# Reading a toxin's binding site through minibinder mutants

A tryptophan projects from a helix of our target, a toxin or possibly one domain of it, and offers its broad aromatic ring to an approaching protein. Our binder for this site is a helical minibinder of 63 residues.

Target sequence: MANYKLTNKAVQDLTNIWDYTFDKWSEDQADKYYNLLLDTCRDIANNPKLGKNYEGVRPDLFGLKTNRHIVFYRKLDDSIVEITRILHDRMDLKNRISE

Starting binder: MSPKERESFDLLMEATGDERLSREVVRRAKARGRVNFLLPTLQVAARADNREEAKALAEIIMQ

This is the structural model for those sequences.
């Protein structure tokens, strides 16, 4: 089973995305998009090379875009990935990631 | 309490040690339609080795 962990900020990002999707469309769509985001997290855990290097934003930061969000992560060690943020692709990444 | 709600409660109890907080997280998730969100998120975020960090996580999820 692939291993990844969410930071508390990443959980807050997921919760905000779920709430937005729920308000905009429906509970069913919010659940579906949430599952898409978790699938992306699992893909990263299975192959951390999938993401792009975001070193211009923060050292050792990688990101993989899915739909309109970027799943940001770093490697904790050889077998564990930490999902640090999940941000919309139009956000000010430098400002939001420093939060 | 459904099976997913019970499992979520048990993870929160293990991580936070706080029954009232754990029940409130589950109660608010039910009220907001987030039951399907709650369990998978706890499985990849909850940390039994740091009660203060686990309580902070619970507060985030309740908001």
């Amino acid at each position: 089973m692939a291993n990844y962990k969410l930071t508390n900020k990443a959980v807050q990002d997921l919760t905000n995305i779920w709430d937005y999707t729920f308000d905009k469309w429906s509970e069913d769509q919010a659940d579906k998009y949430y599952n898409l985001l978790l699938d992306t997290c699992r893909d990263i855990a299975n192959n951390p090379k999938l993401g792009k290097n975001y070193e211009g934003v923060r050292p050792d930061l990688f990101g993989l875009k899915t739909n309109r969000h970027i799943v940001f992560y770093r490697k904790l060690d050889d077998s564990i990935v930490e999902i640090t943020r999940i941000l919309h692709d139009r956000m000010d990444l430098k400002n939001r990631i420093s939060e | 309490m459904s099976p997913k709600e019970r499992e979520s409660f048990d993870l929160l109890m293990e991580a936070t040690g706080d029954e009232r907080l754990s029940r409130e997280v589950v109660r608010r998730a039910k009220a907001r339609g987030r039951v399907n969100f709650l369990l998978p998120t706890l499985q990849v975020a909850a940390r039994a080795d740091n009660r203060e960090e686990a309580k902070a996580l619970a507060e985030i999820i309740m908001q």

All structures and binding effects described here are computed predictions, and none comes from a laboratory measurement.

The tryptophan is target W18, which forms a largely nonpolar patch with L14, T15 and Y34. The site continues across target V11 to a strand carrying Y4 and L6, and it also includes the acidic D19 and D31. The starting binder meets this surface with helices 3 and 4. Each mutant is made from the best design so far and compared with it, and only replacements that improve the prediction are carried forward.

## 1. F37W

The predicted verdict on F37W is that it strongly destabilizes binding. Binder F37, on helix 3, lies against target L14, T15, W18 and Y34, and its backbone hydrogen-bonds to Y34. With tryptophan, the binder cannot be placed reliably. Both side chains are aromatic, so the likely problem is that the larger indole does not fit.

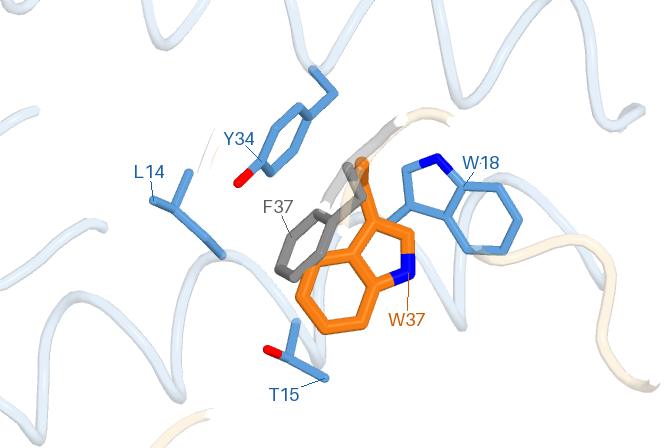
F37W beside target L14, T15, W18 and Y34, with the old side chain gray, the new one orange and target residues blue. These views use one predicted model apiece and draw its polar contacts as dashes; the discussion ignores those that don't recur across predictions.

## 2. A45I

With A45I, the modelled association deteriorates sharply. Binder A45, also on helix 3, only grazes target L6 and V11, and the mutant yields no trustworthy complex. Nonpolar neighbors can reward a larger hydrophobic group, but isoleucine branches right beside the backbone and may be too bulky there.

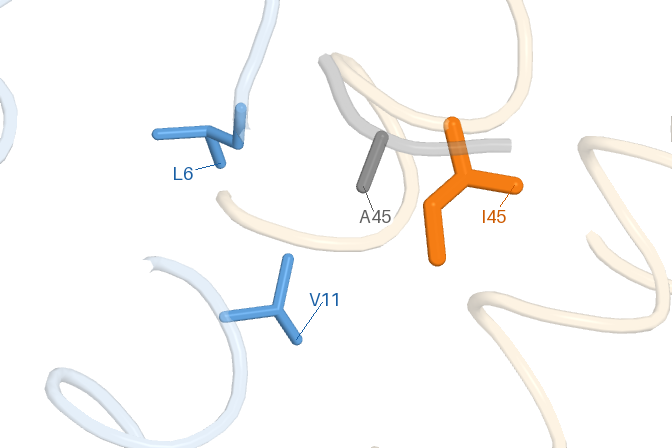
A45I with target L6 and V11.

## 3. L57Y

Introduced into this binder, L57Y is a major setback for predicted binding. Binder L57, on helix 4, rests against target V11, pairing aliphatic side chains. Tyrosine leaves the binding mode uncertain, plausibly because its rigid ring and hydroxyl are hard to accommodate at that contact.

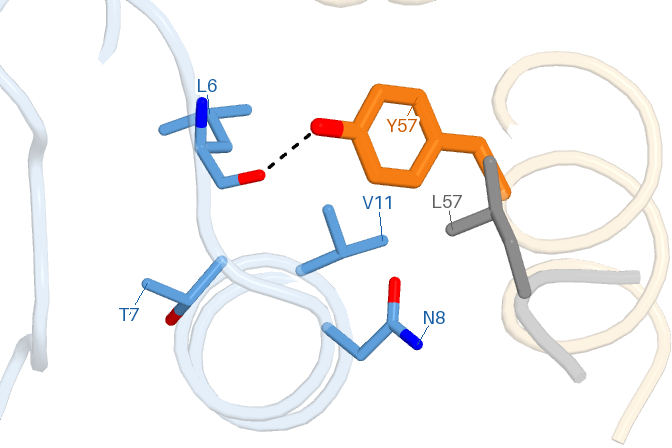
L57Y with target L6, T7, N8 and V11.

## 4. R32S

The R32S mutant's predicted affinity falls steeply. Binder R32, on helix 2, has only marginal contact with target W18 and F22, yet with serine no dependable arrangement emerges. Such slight contacts do not explain so large a loss.

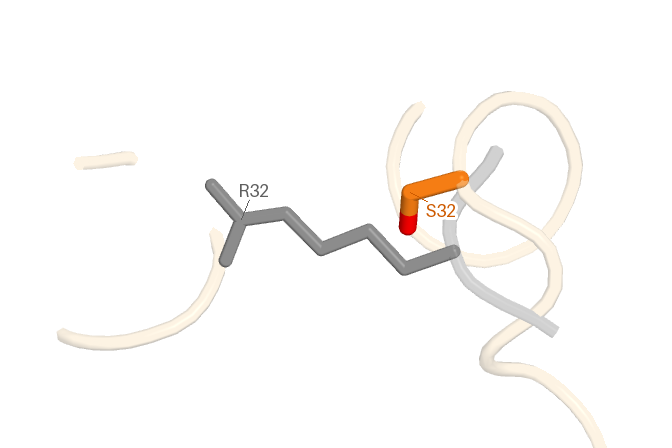
R32S, with no target residue near enough to be drawn.

## 5. R34M

Against the best design so far, still the starting sequence, R34M wins on predicted affinity by a wide margin. Binder R34, on helix 3, leans on target W18 and forms a salt bridge with D19. Methionine gives up the bridge and keeps the ring contact, a setting that probably suits its flexible, uncharged, sulfur-containing chain.

The interface also adjusts elsewhere. Binder R32 takes over the bridge to target D19, binder R47 gains a backbone hydrogen bond with target N3, and binder E53 bonds to the backbone of target L6. In exchange, binder T41 and I60 lose their packing against target V11 and N8, respectively, and the backbone bond between binder V44 and target L6 disappears. The gain may reflect this whole redistribution. R34M is carried forward.

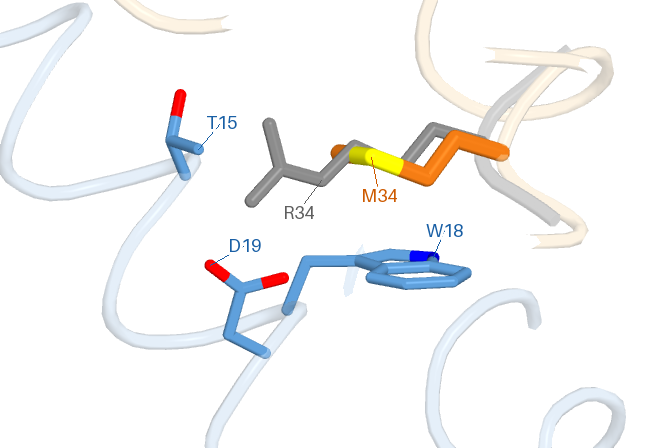
R34M with target T15, W18 and D19.

## 6. G33A

For G33A, the computed verdict is a severe weakening of binding. Binder G33 sits in the loop between helices 2 and 3, just brushing target W18 and E27, and the alanine mutant has no well-defined placement. Glycine allows backbone angles that other residues resist, and this turn may need them.

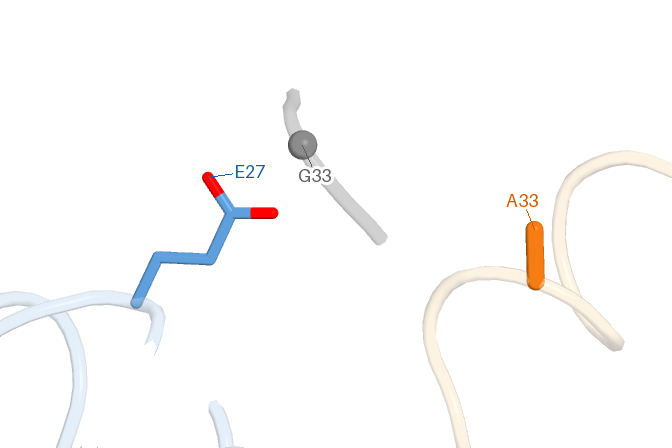
G33A near target E27, with the mutant laid onto the earlier design's pose.

## 7. I60W

With I60W, association is expected to become much poorer. Binder I60, on helix 4, nestles against target V11, Q12 and T15. With tryptophan, the prediction settles on no reliable complex, which suggests that the ring is too large for this spot between helices.

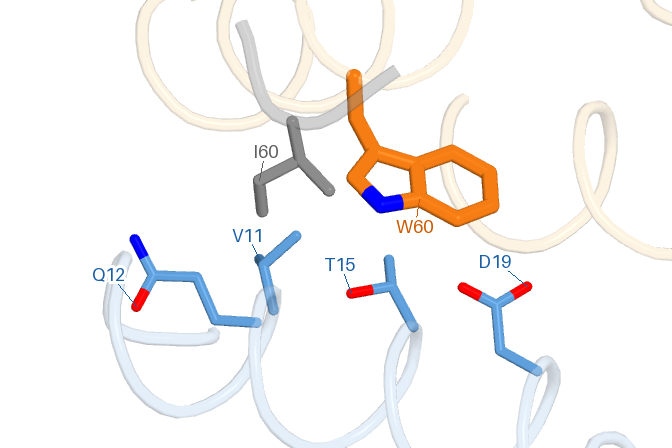
I60W with target V11, Q12, T15 and D19.

## 8. E53D

E53D is a large setback for modelled binding. Binder E53, on helix 4, hydrogen-bonds to the backbone of target L6 and lies against L6 and V11. The aspartate mutant cannot be positioned with confidence. Its charge is the same but its chain is a methylene shorter, so reach is probably what matters.

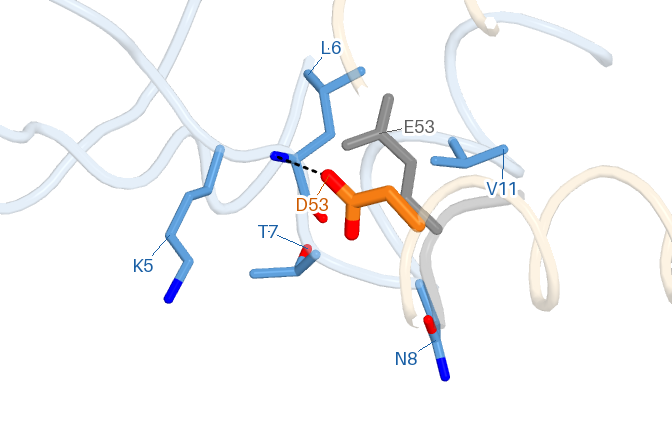
E53D with target K5, L6, T7, N8 and V11.

## 9. E52L

The E52L mutant's computed affinity drops greatly. Binder position 52, on helix 4, makes only glancing contact with target N8, whether it holds glutamate or leucine. The contacts leave this result unexplained, though the lost charge or an exposed hydrophobic group could contribute.

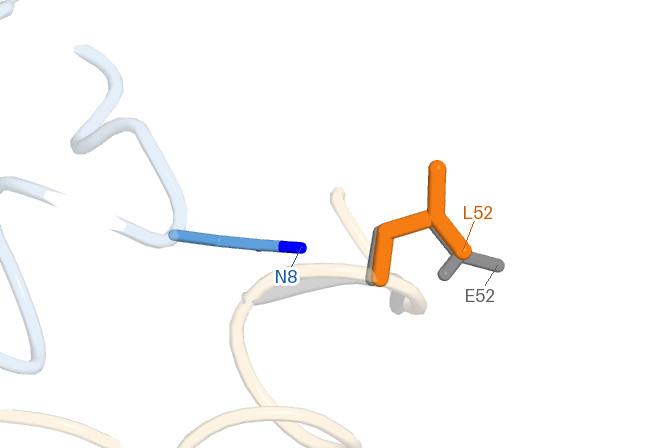
E52L with target N8.

## 10. F37N

Against the best design so far, F37N loses heavily on predicted affinity. The binder's phenylalanine covers target L14, T15, W18 and Y34, whereas small, polar asparagine gives no convincing bound structure. Taken with F37W, this suggests that the patch needs both nonpolar surface and a particular size.

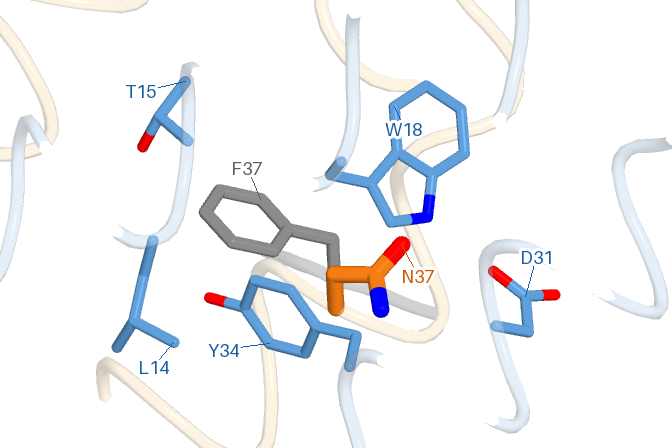
F37N with target L14, T15, W18, D31 and Y34.

## 11. G33H

G33H is judged strongly destabilizing for modelled binding. Where the binder's glycine skims target W18 and E27, histidine reaches over to lie against target F22. An added contact is thus no guarantee of a better design. Since alanine also fares badly here, the loop's need for glycine is the simplest reading.

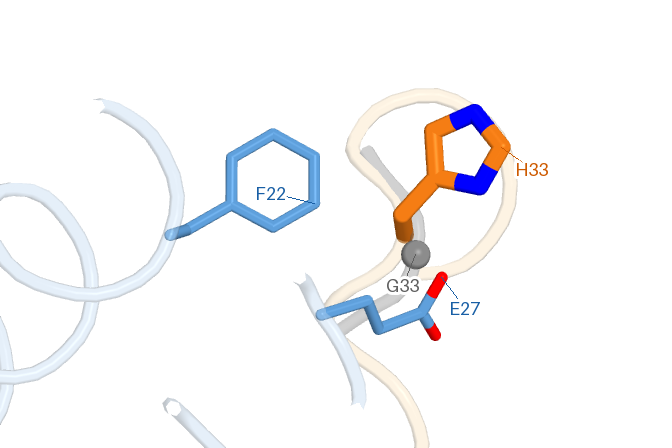
G33H with target F22 and E27.

## 12. P40K

With P40K, the predicted association improves. Binder P40, on helix 3, contacts only target Y34. Lysine keeps that contact, extends to target L38 and hydrogen-bonds to N35. Its hydrocarbon stem and polar tip appear to match this mixed surface, and removing proline may also ease the helix. P40K is carried forward alongside R34M.

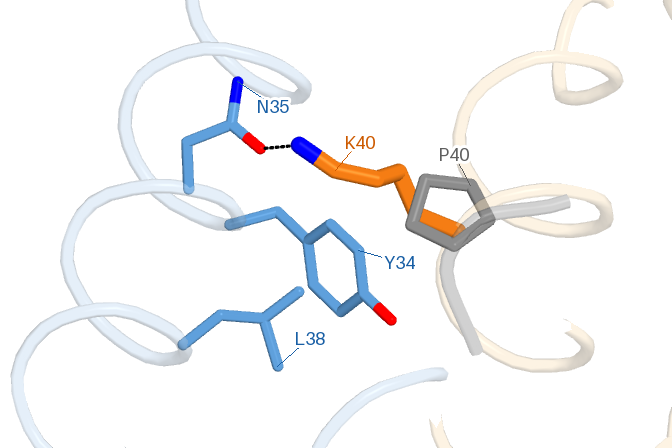
P40K with target Y34, N35 and L38.

## 13. A56V

Introduced into this binder, A56V is a setback for predicted binding. Binder A56, on helix 4, sits against target N8, and valine touches target V11 as well. The extra contact does not account for a loss. Valine's branching may crowd the interface, and it generally favors helices less than alanine does.

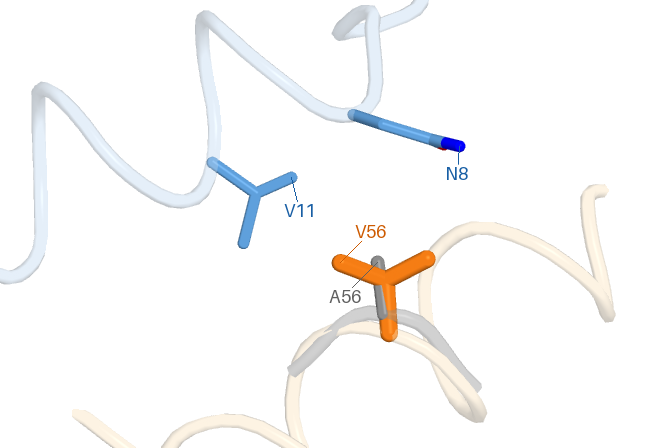
A56V with target N8 and V11.

## 14. A45Q

The A45Q mutant's predicted affinity is roughly maintained. Binder A45 now has no persistent target contact, while glutamine lies against target L6 and hydrogen-bonds to its backbone. Binder F37 also gains a backbone bond to target Y34, and binder T41 meets target V11. However, binder E53 loses its bond and packing with target L6, and binder L57 leaves target V11.

The gains and losses seem to cancel, with glutamine taking over a job that E53 was doing. Being unbranched near the backbone, it may fit where isoleucine does not, although the two are tested in different backgrounds. Alanine stays.

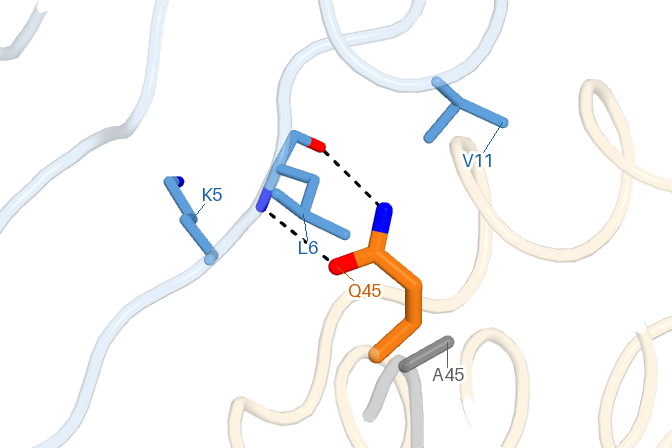
A45Q with target K5, L6 and V11.

## 15. K40M

Against the best design so far, K40M loses on computed affinity. Methionine retains the contact with target Y34 but lacks lysine's packing against L38 and its hydrogen bond to N35. Binder T41 also loses its backbone bond to target Y34. Lysine's advantage therefore seems to involve its polar tip, beyond simply being a long chain in place of proline.

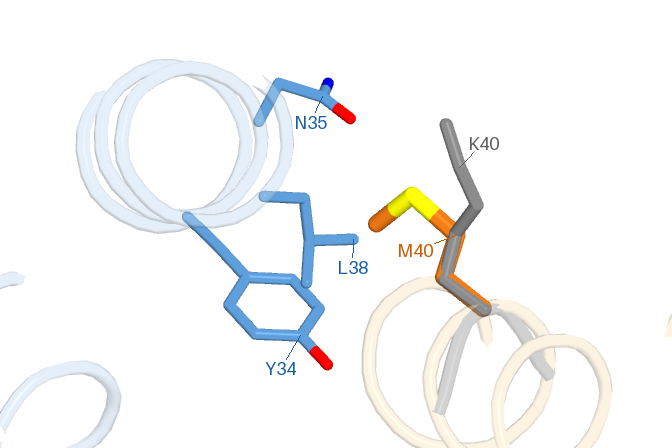
K40M with target Y34, N35 and L38.

## 16. M34K

The verdict on M34K is a large loss of predicted binding. Binder M34 rests on target W18, whereas lysine finds no lasting partner and the binder adopts a different pose. Both arginine and lysine rank far below methionine, which points to a preference for an uncharged side chain beside this ring.

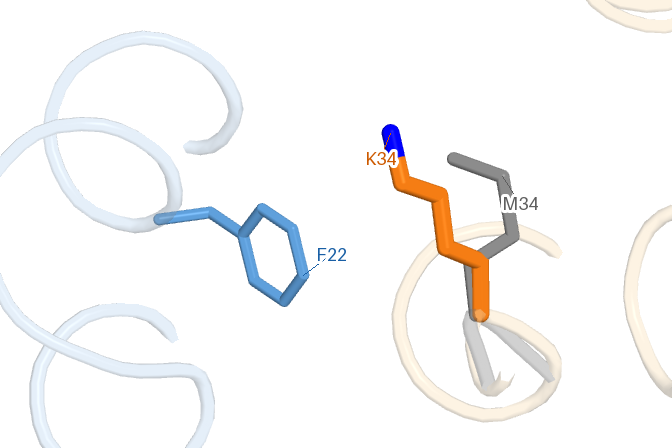
M34K near target F22, with the old binder laid onto the new pose.

## 17. I60S

With I60S, the modelled association deteriorates greatly. The binder's isoleucine spans target V11, Q12 and T15. Serine hydrogen-bonds to Q12 and T15 but packs only against T15. Elsewhere, binder A56 gains contact with target V11, and binder V44 loses target L6. The new bonds apparently cannot repay the lost nonpolar packing, perhaps because water satisfies those polar groups just as well.

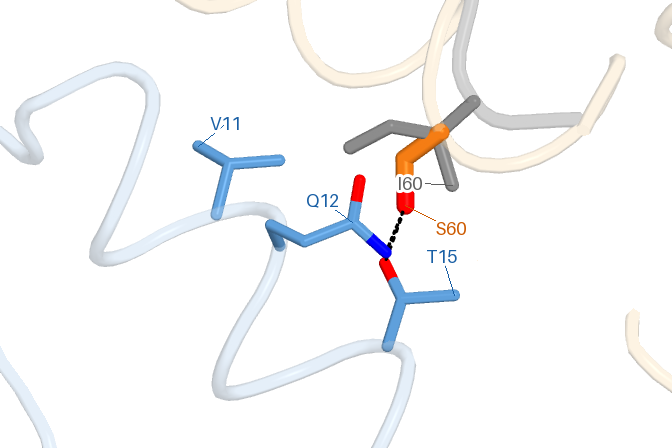
I60S with target V11, Q12 and T15.

## 18. R32N

R32N is an approximately neutral change for predicted binding. Binder R32 forms a salt bridge with target D19, while asparagine only brushes target N8, in a different overall pose. Because the binder moves, the tie cannot tell us what the bridge is worth. Nor do the contacts explain why asparagine is tolerated here when serine is so costly in the starting design. Arginine stays.

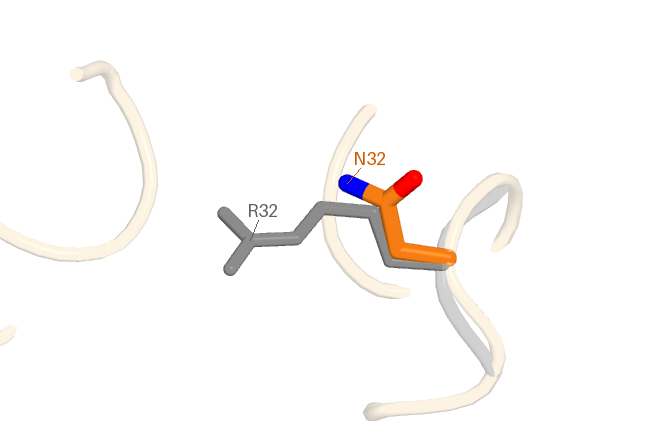
R32N, with the old binder laid onto the new pose and no target residue near enough to be drawn.

## What this target wants from a binder

The best design overall is R34M+P40K. It ranks far above the start in predicted binding, and its interface is modelled with confidence.

Final binder: MSPKERESFDLLMEATGDERLSREVVRRAKARGMVNFLLKTLQVAARADNREEAKALAEIIMQ

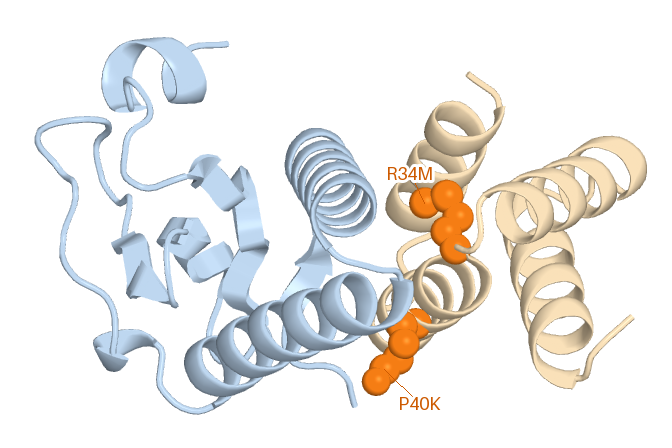
The whole final complex, with the target pale blue, the binder pale orange and the side chains that differ from the start as orange spheres.

The predictions favor a nonpolar core with closely matched side chain sizes. On binder helix 3, this means phenylalanine at 37 against target L14, T15, W18 and Y34, and methionine at 34 against W18. On helix 4, it means leucine at 57 and isoleucine at 60 around target V11, with a small alanine at 56.

Around that core, they favor polar side chains with enough reach: binder K40 for target N35 and L38, and binder E53 for the backbone of target L6. The final model also pairs binder R32 with target D19, a bridge of uncertain value. Binder N36, T41, V44 and N50 contact the target too, but no replacement tests them.

The predictions disfavor large aromatic rings at binder positions 57 and 60, tryptophan at 37, small polar residues at 37 and 60, and positive charge at 34. Branching close to the backbone appears unwelcome at 45 and 56. They also favor keeping binder G33 and E52, even though both make very little contact with the target.